# Substitutions in a nanobody designed against a DUF4248 domain-containing protein

Target, a DUF4248 domain-containing protein from Porphyromonas macacae: MEKASNRQYGPERAMLEFRAYTFKELAGTYFPKHDPRQASRNLNNLIKSDSELHNVLRSHGWKPGRRLLTPLQVSVIGQYLGRPEEFFEIFGQ

Starting nanobody (VHH), numbered sequentially along the chain: DVQLQESGGGLVQAGGSLRLSCAASGSILSFLQVGWWRQAPGKEREFVARILVNGRIRLADSVKGRFTISIDSAENTLALQMNRLKPEDTAVYYCFAQNSDNYWGQGTQVTVSS

Co-folded model of the target and the binder:
């Protein structure tokens, strides 16, 4: 119950949509309680530490540092890491 | 300041089993992911297995069906059960935890003799 959080940077309970996202926007979707820099760092760390995910993303044209992710790249991320709401339940409401 | 300490390494015959444990100074469930990497002599450190904070597990293809990764929340430890060990599994095994930063243990030697 809770609206105990003092700060909410990304959308509350956002779902992953099949569309282009900026990397910052996607990170905020996964980590809405983290500031944008921390959210982006978290997402980048998860991608880089999973070499299979990293390789698949690169085969679909992704490069580190790019701001935009295609709908397919977003889908691949969701397939490997899970949906954003799976992370919401762990980090609280 | 996160501290990780591995244990359970040793010498074992091919076909044998070992169980590695990693104790963390903070709650192991507070990380975005925890896992195991290994490094054989003359090779780069390579991914073995990890658990994400959402509970999703991935294992390297070379260890699927033989290794199992788990968290014992009561003991606050990460474990790697290694079965049907092969000589090519010989390596230093490192516990890994990640939040905004990366944390590594000091490593534990696993040696598999033929």
């Amino acid at each position: 119950m809770e609206k105990a959080s003092n700060r909410q940077y990304g959308p509350e309970r956002a779902m992953l949509e099949f569309r282009a996202y900026t990397f910052k926007e996607l990170a905020g979707t996964y980590f809405p309680k983290h500031d944008p820099r921390q959210a982006s760092r978290n997402l980048n760390n998860l991608i880089k530490s999973d070499s299979e995910l990293h390789n698949v993303l690169r085969s679909h044209g992704w490069k580190p540092g790019r701001r935009l992710l295609t709908p397919l790249q977003v889908s691949v991320i969701g397939q490997y890491l899970g949906r954003p709401e799976e992370f919401f339940e762990i980090f609280g409401q | 300041d996160v501290q990780l300490q591995e244990s359970g390494g040793g010498l074992v015959q091919a076909g044998g089993s070992l169980r590695l444990s990693c104790a963390a100074s903070g709650s192991i469930l507070s990380f975005l992911q925890v896992g195991w990497w290994r490094q054989a002599p003359g090779k780069e450190r390579e991914f073995v297995a990890r658990i994400l904070v959402n509970g999703r597990i991935r294992l390297a293809d070379s260890v699927k069906g033989r290794f199992t990764i788990s968290i014992d929340s009561a003991e606050n430890t990460l474990a790697l059960q290694m079965n049907r060990l092969k000589p090519e599994d010989t390596a230093v095994y490192y516990c890994f935890a990640q939040n905004s930063d990366n944390y590594w243990g000091q490593g534990t030697q696993v040696t598999v003799s033929s």

The site on the target was largely helical. It combined a hydrophobic surface (F31, L46, L81, F87, I90 and F91) with a polar helical face (N42, N45 and S49) and the acidic residues D50, E52 and E86. In the starting design, the binder's L32, L52 and V53 lay against the hydrophobic surface, and its Q33 and Q98 met the helical face. Binder R50, N54, R56 and R58, all in CDR2, engaged the acidic residues.

All structures and binding outcomes described here were computed, and none was measured. Each variant was made from, and compared with, the best design up to that point, called the reference.

## CDR1 and CDR3 at the helical face

With Q33G in CDR1, the predicted result was an improvement in binding. Binder Q33 had rested against target L46 and hydrogen-bonded to target S49, whereas glycine kept no steady contact. Binder R50 gained a hydrogen bond to the backbone of target L46, binder Q98 traded its packing against target N45 for a hydrogen bond to that residue's backbone, and framework F47 met target D50. Binder R58 lost its packing against target D50 and E52 but kept the salt bridges. Removing the side chain may have let its neighbours settle closer to the helix. Q33G was carried forward.

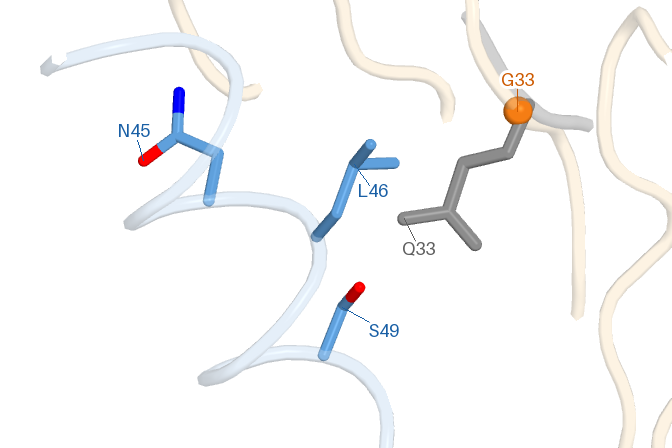
Q33G beside target N45, L46 and S49, with the old side chain in gray, the new one in orange and target residues in blue. Here and below, any dashes link polar atoms that lie close in one sampled model; the text counts only contacts that most of the models share.

Predicted binding strength for the N99D variant, in CDR3, was lower than for the reference. Both asparagine and aspartate hydrogen-bonded to target N45 through the binder's backbone, so the added charge found no partner. Elsewhere, binder L29 replaced L32 against target F91, while binder R56 met target L81 and was no longer close to the like charge of target R83. These shifts did not clearly explain the decline, and N99 was retained.

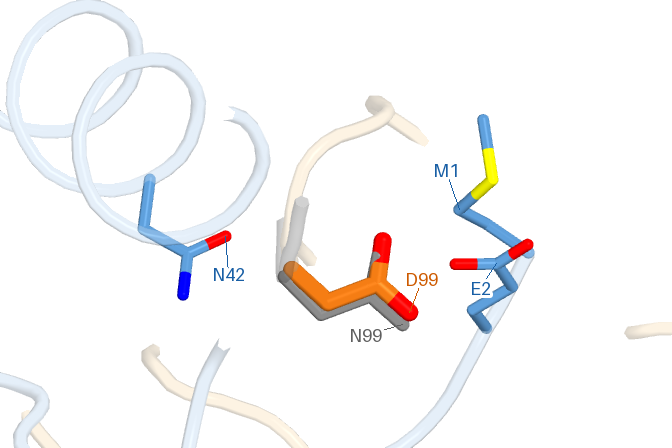
N99D with target M1, E2 and N42.

## CDR2 and the acidic residues

N54Q was tested next, and modelled binding dropped sharply. Binder N54 had hydrogen-bonded to target E86 and the backbone of target L81 while nestling against E86 and F87. The variant could not be placed reliably on the target, so its contacts were unknown. Glutamine carries the same amide one methylene farther out, which suggested that this position depended on exact reach.

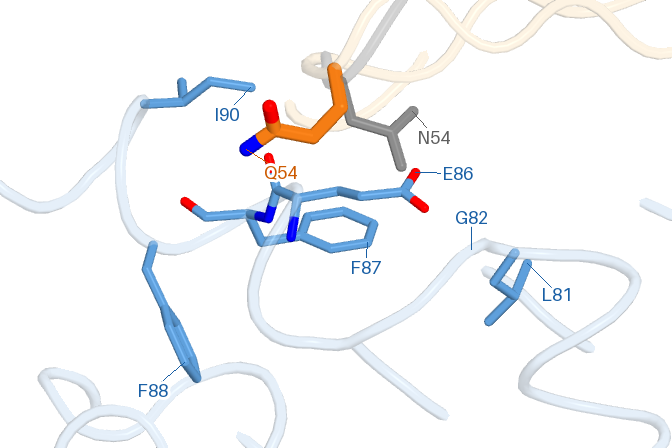
N54Q overlaid on the reference pose, with target L81, G82, E86, F87, F88 and I90.

Following R58N, the complex showed severely impaired predicted binding. Binder R58 had formed salt bridges with target D50 and E52 and lain against target Y80. No dependable binding mode emerged with asparagine, which is polar but short and uncharged, and so could not have supplied those salt bridges.

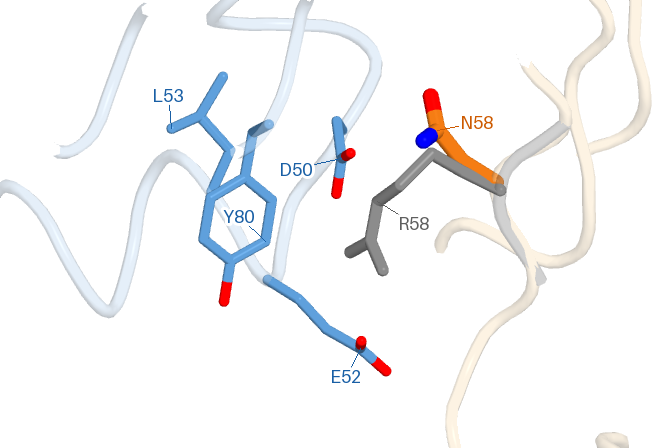
R58N overlaid on the reference pose, with target D50, E52, L53 and Y80.

With R58F, the binder was expected to bind far worse. The placement of this variant was also uncertain. An aromatic ring might in principle have suited target Y80, but it offered nothing to the carboxylates of target D50 and E52. Bulk therefore seemed a poor replacement for positive charge, and R58 stayed in the reference.

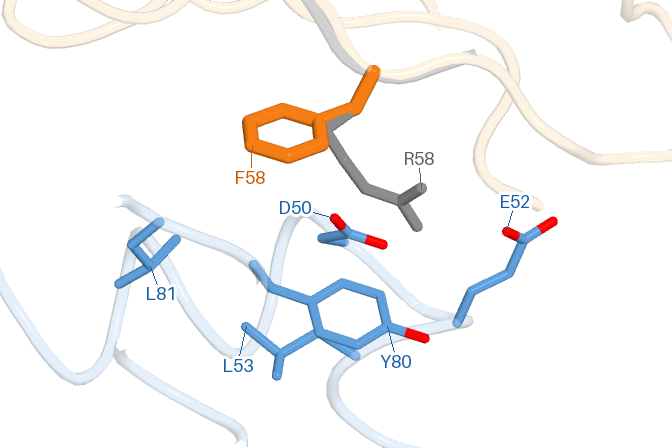
R58F overlaid on the reference pose, with target D50, E52, L53, Y80 and L81.

## The surface around target L46

The computed result of Q98M, in CDR3, was an improvement in binding. Binder Q98 had touched target L46 and hydrogen-bonded to target S49 and the backbone of target N45. Methionine gave up those hydrogen bonds and lay along the same residues. Binder L52 also reached target L46, and binder R50 switched its hydrogen bond from the backbone of target L46 to that of Y80. A flexible nonpolar chain probably covered the leucine better than an amide, which is costly to strip of water. The Q33G/Q98M design became the reference.

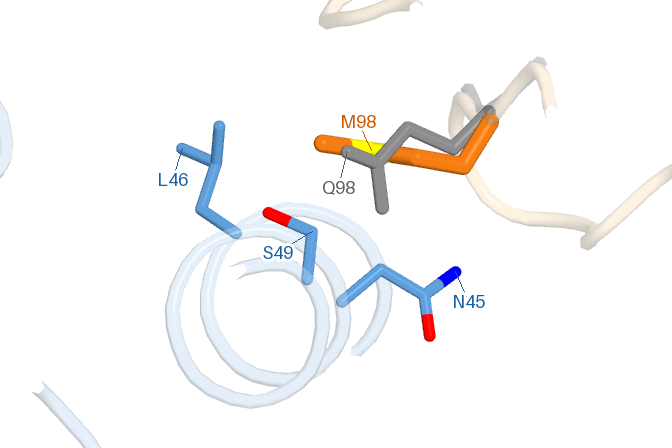
Q98M with target N45, L46 and S49.

Binding strength for the V53R/M98Q/N99D variant was predicted to be far lower than for the reference. Binder V53, in CDR2, had sat among target F87, I90 and F91, whereas arginine touched only F91. Q98 recovered its earlier hydrogen bonds, and D99 kept the backbone bond to target N45. Binder R50 exchanged its hydrogen bond to the target Y80 backbone for bonds to S49 and the L46 backbone, and binder S100 bonded to target Q38. However, binder L52 lost target L46 and binder F47 lost target S49.

A charge on the hydrophobic patch was a plausible liability. The variant also reversed a favorable substitution and included N99D, so the loss could not be assigned to V53R alone. None of the three was kept.

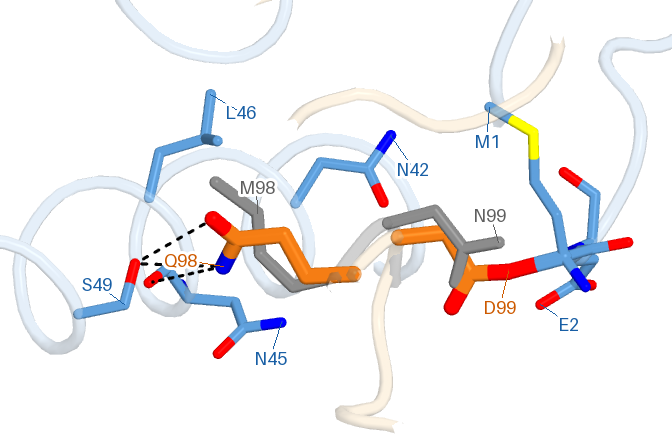
The M98Q and N99D substitutions with target M1, E2, N42, N45, L46 and S49.

When L52Y was introduced in CDR2, binding fell steeply in the model. Binder L52 had fitted against target L46 and L81, and the tyrosine variant gave no trustworthy arrangement of the complex. A larger, rigid ring with a polar hydroxyl may have been hard to accommodate between these leucines.

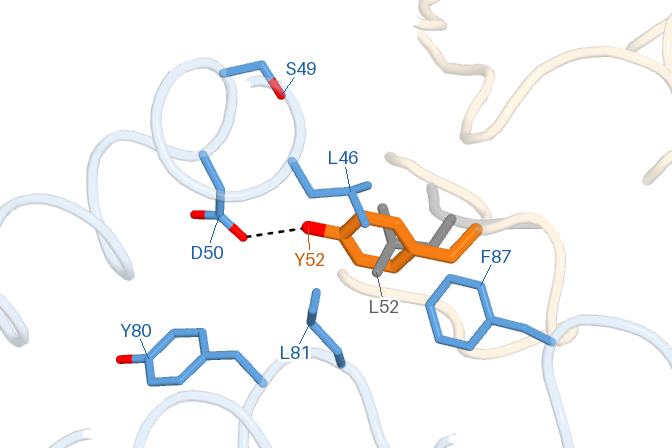
L52Y with target L46, S49, D50, Y80, L81 and F87.

## Polar and charged positions in CDR2 and CDR3

Following R58I, predicted binding was greatly weakened. In this reference, binder R58 lay against target D50 and Y80 and paired with the charges of D50 and E52. The isoleucine variant could not be positioned with confidence. Like asparagine and phenylalanine, this branched hydrocarbon left the acidic pair without the arginine's counter-charge, the likely common cause.

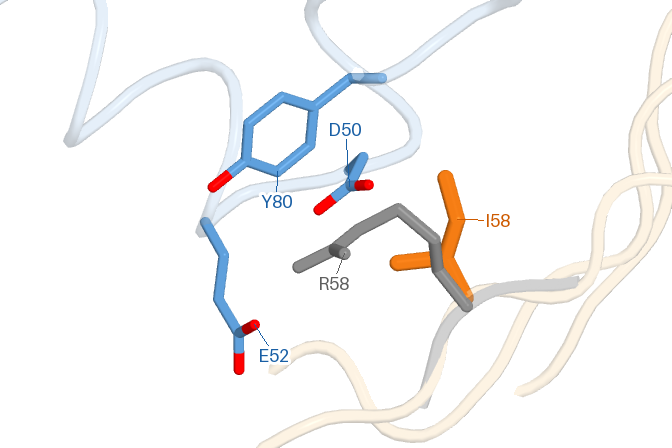
R58I overlaid on the reference pose, with target D50, E52 and Y80.

With N99D, now made on the Q33G/Q98M background, the binder was expected to bind about equally well. The backbone hydrogen bond to target N45 persisted. Aspartate additionally touched target M1 and E2, which brought its negative charge close to that of E2. Added contact and repulsion may have offset each other. The contrast with the earlier N99D variant suggested a dependence on background, and the reference was unchanged.

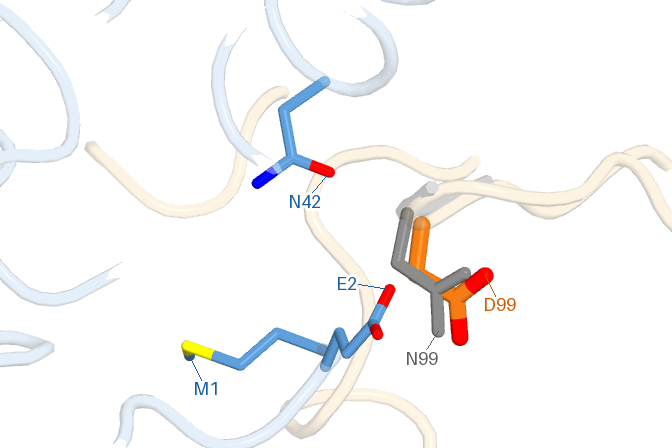
N99D in the Q33G/Q98M background, with target M1, E2 and N42.

Repeating N54Q on this reference resulted in a large predicted loss of binding. Binder N54 had still been bonded to target E86 and the L81 backbone, close against target F87, and glutamine again left the binder's placement unresolved. The apparent need for the shorter amide thus held in both backgrounds.

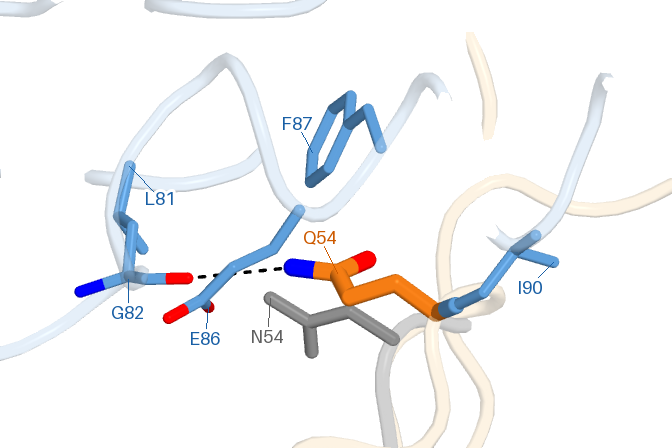
N54Q in the Q33G/Q98M background, with target L81, G82, E86, F87 and I90.

Computed binding strength for the R56N variant was lower than for the reference. Binder R56 had lain over target G82 and formed a salt bridge with target E86, whereas asparagine only grazed target Y80, L81 and G82. Binder F47 also lost contact with target S49, and the backbone of binder S100 lost a hydrogen bond to target N42. The arginine's reach and charge appeared useful, although replacing it cost less than replacing R58. R56 was retained.

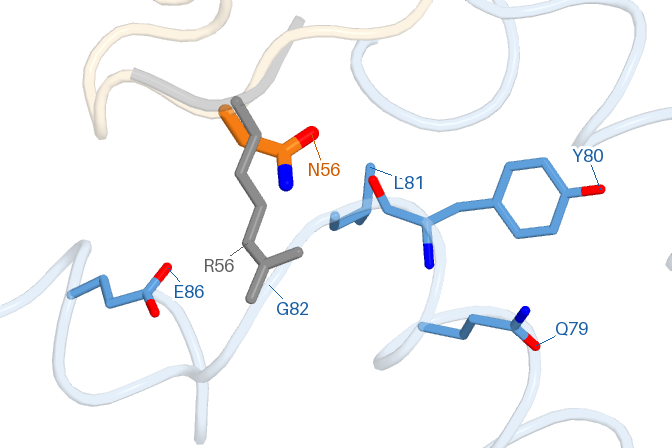
R56N with target Q79, Y80, L81, G82 and E86.

## CDR1 and CDR3 near the target's N-terminus

The combination L29S/N99D/N102Q was tested, and modelled binding rose. Neither leucine nor serine at binder position 29, in CDR1, made steady contact with the target. D99 kept the backbone bond to target N45 and touched target E2 despite their like charges. In CDR3, binder N102 had hydrogen-bonded to target N45, whereas Q102 only brushed target N45 and K48.

These contacts did not account for the gain. N99D alone had been neutral on the same background, which pointed to the other substitutions or to the combination, without identifying which. All three were carried forward.

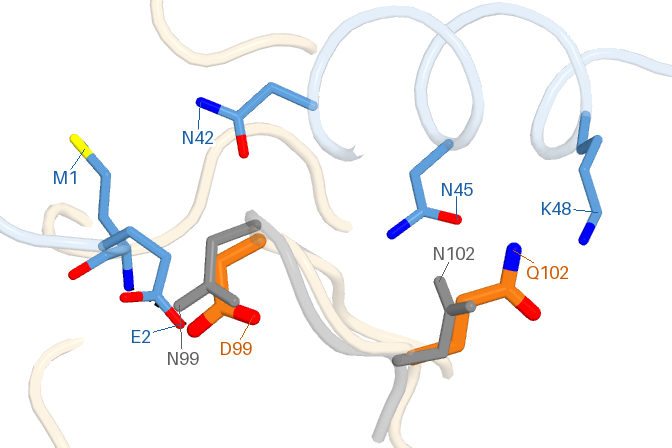
The N99D and N102Q substitutions with target M1, E2, N42, N45 and K48.

Following L32K in CDR1, the complex showed a major decline in predicted binding. Binder L32 had been seated against target F31, N42 and F91, and no reliable structure of the complex was obtained with lysine. Burying a charged amine beside the target's phenylalanines would be costly, a likely reason for the result.

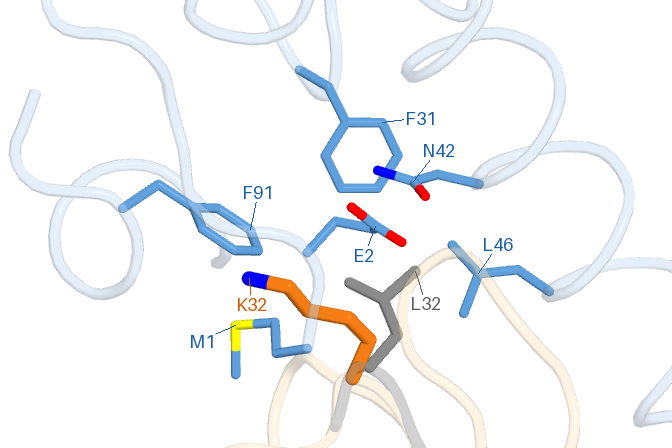
L32K overlaid on the reference pose, with target M1, E2, F31, N42, L46 and F91.

With F31I in its CDR1, the binder was expected to bind worse. Neither the binder's F31 nor the isoleucine touched the target consistently, so direct contacts offered no explanation. The phenylalanine may have supported the shape of the loop that presents binder L32, and it was retained.

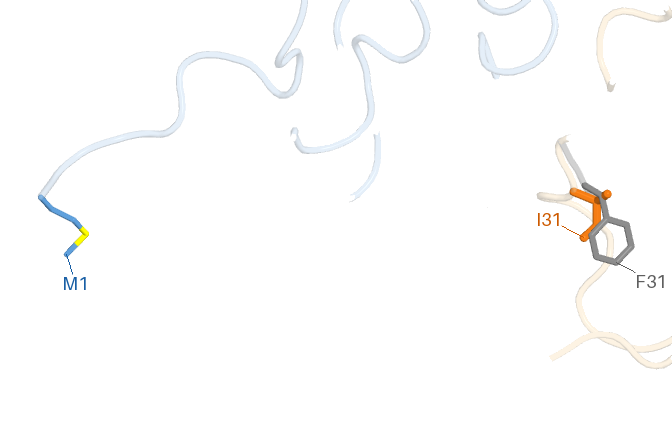
Binder substitution F31I with target M1.

The predicted result of D99E was a loss of binding. Glutamate preserved the backbone hydrogen bond to target N45 but no longer touched target E2. The close approach of like charges disappeared too, evidently without net benefit. The longer side chain may have fitted less well beside the target's N-terminus, and D99 remained.

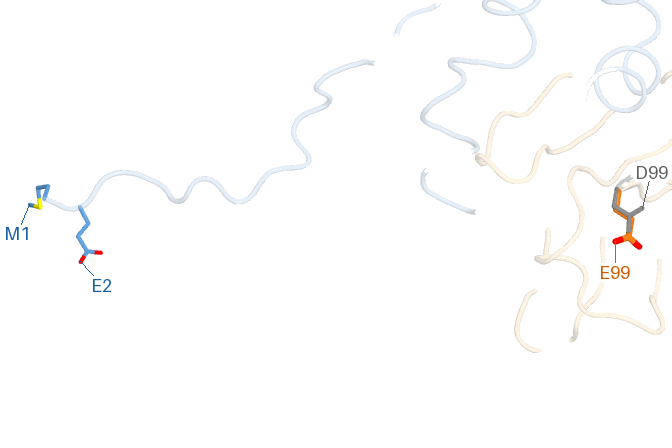
D99E with target M1 and E2.

## CDR2 beside target D50 and E52

Modelled binding strength for the R58W variant was far lower than for the reference. Binder R58 had maintained its salt bridges to target D50 and E52 and its contact with target Y80, while tryptophan yielded no credible binding mode. Indole is large and can donate a hydrogen bond, but it is uncharged. The result agreed with the other substitutions here, all of which suggested that the acidic pair needed a long, positive side chain.

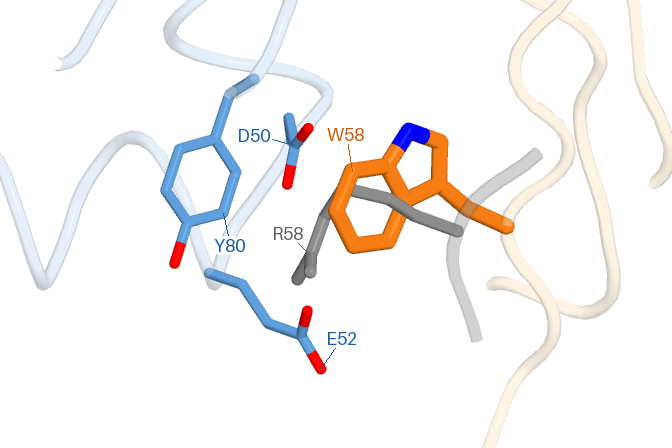
R58W with target D50, E52 and Y80.

## The interface as a whole

The best design overall carried L29S/Q33G/Q98M/N99D/N102Q. It was predicted to bind far better than the starting nanobody, and its interface was modelled with confidence.

Final sequence: DVQLQESGGGLVQAGGSLRLSCAASGSISSFLGVGWWRQAPGKEREFVARILVNGRIRLADSVKGRFTISIDSAENTLALQMNRLKPEDTAVYYCFAMDSDQYWGQGTQVTVSS

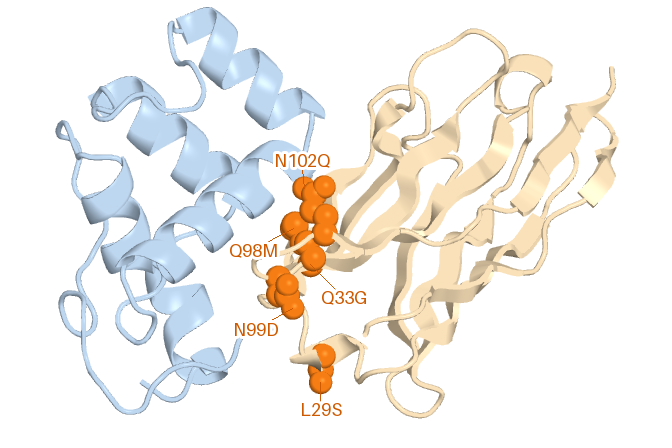
The final complex, with the target in pale blue, the binder in pale orange and side chains that differ from the start as orange spheres.

The predictions favored leaving CDR2 intact. Binder position 58 called for arginine against target D50 and E52, and the polar, aliphatic and aromatic replacements tested all fared much worse. Arginine was also preferred at position 56, opposite target E86. Position 54 favored the short amide of asparagine for bonding to target E86 and the L81 backbone. Binder R50 paired with target D50 as well, but was never varied.

On the hydrophobic surface, the models favored moderately sized nonpolar side chains: binder L32 against target F31 and F91, and binder L52 against target L46 and L81. Binder V53 against target F87 and I90 fitted this pattern, although it was changed only in combination. Along the target's N45–S49 helix, glycine at binder position 33 and methionine at 98 were each preferred to a hydrogen-bonding glutamine. At the periphery, binder F31 was preferred to isoleucine and D99 to glutamate, while S29 and Q102 were supported only together with D99.

The changes to avoid, according to these predictions, were removing positive charge opposite the target's acidic residues, lengthening the amide at binder position 54, placing a bulky ring at 52 and introducing charge against the target's phenylalanines.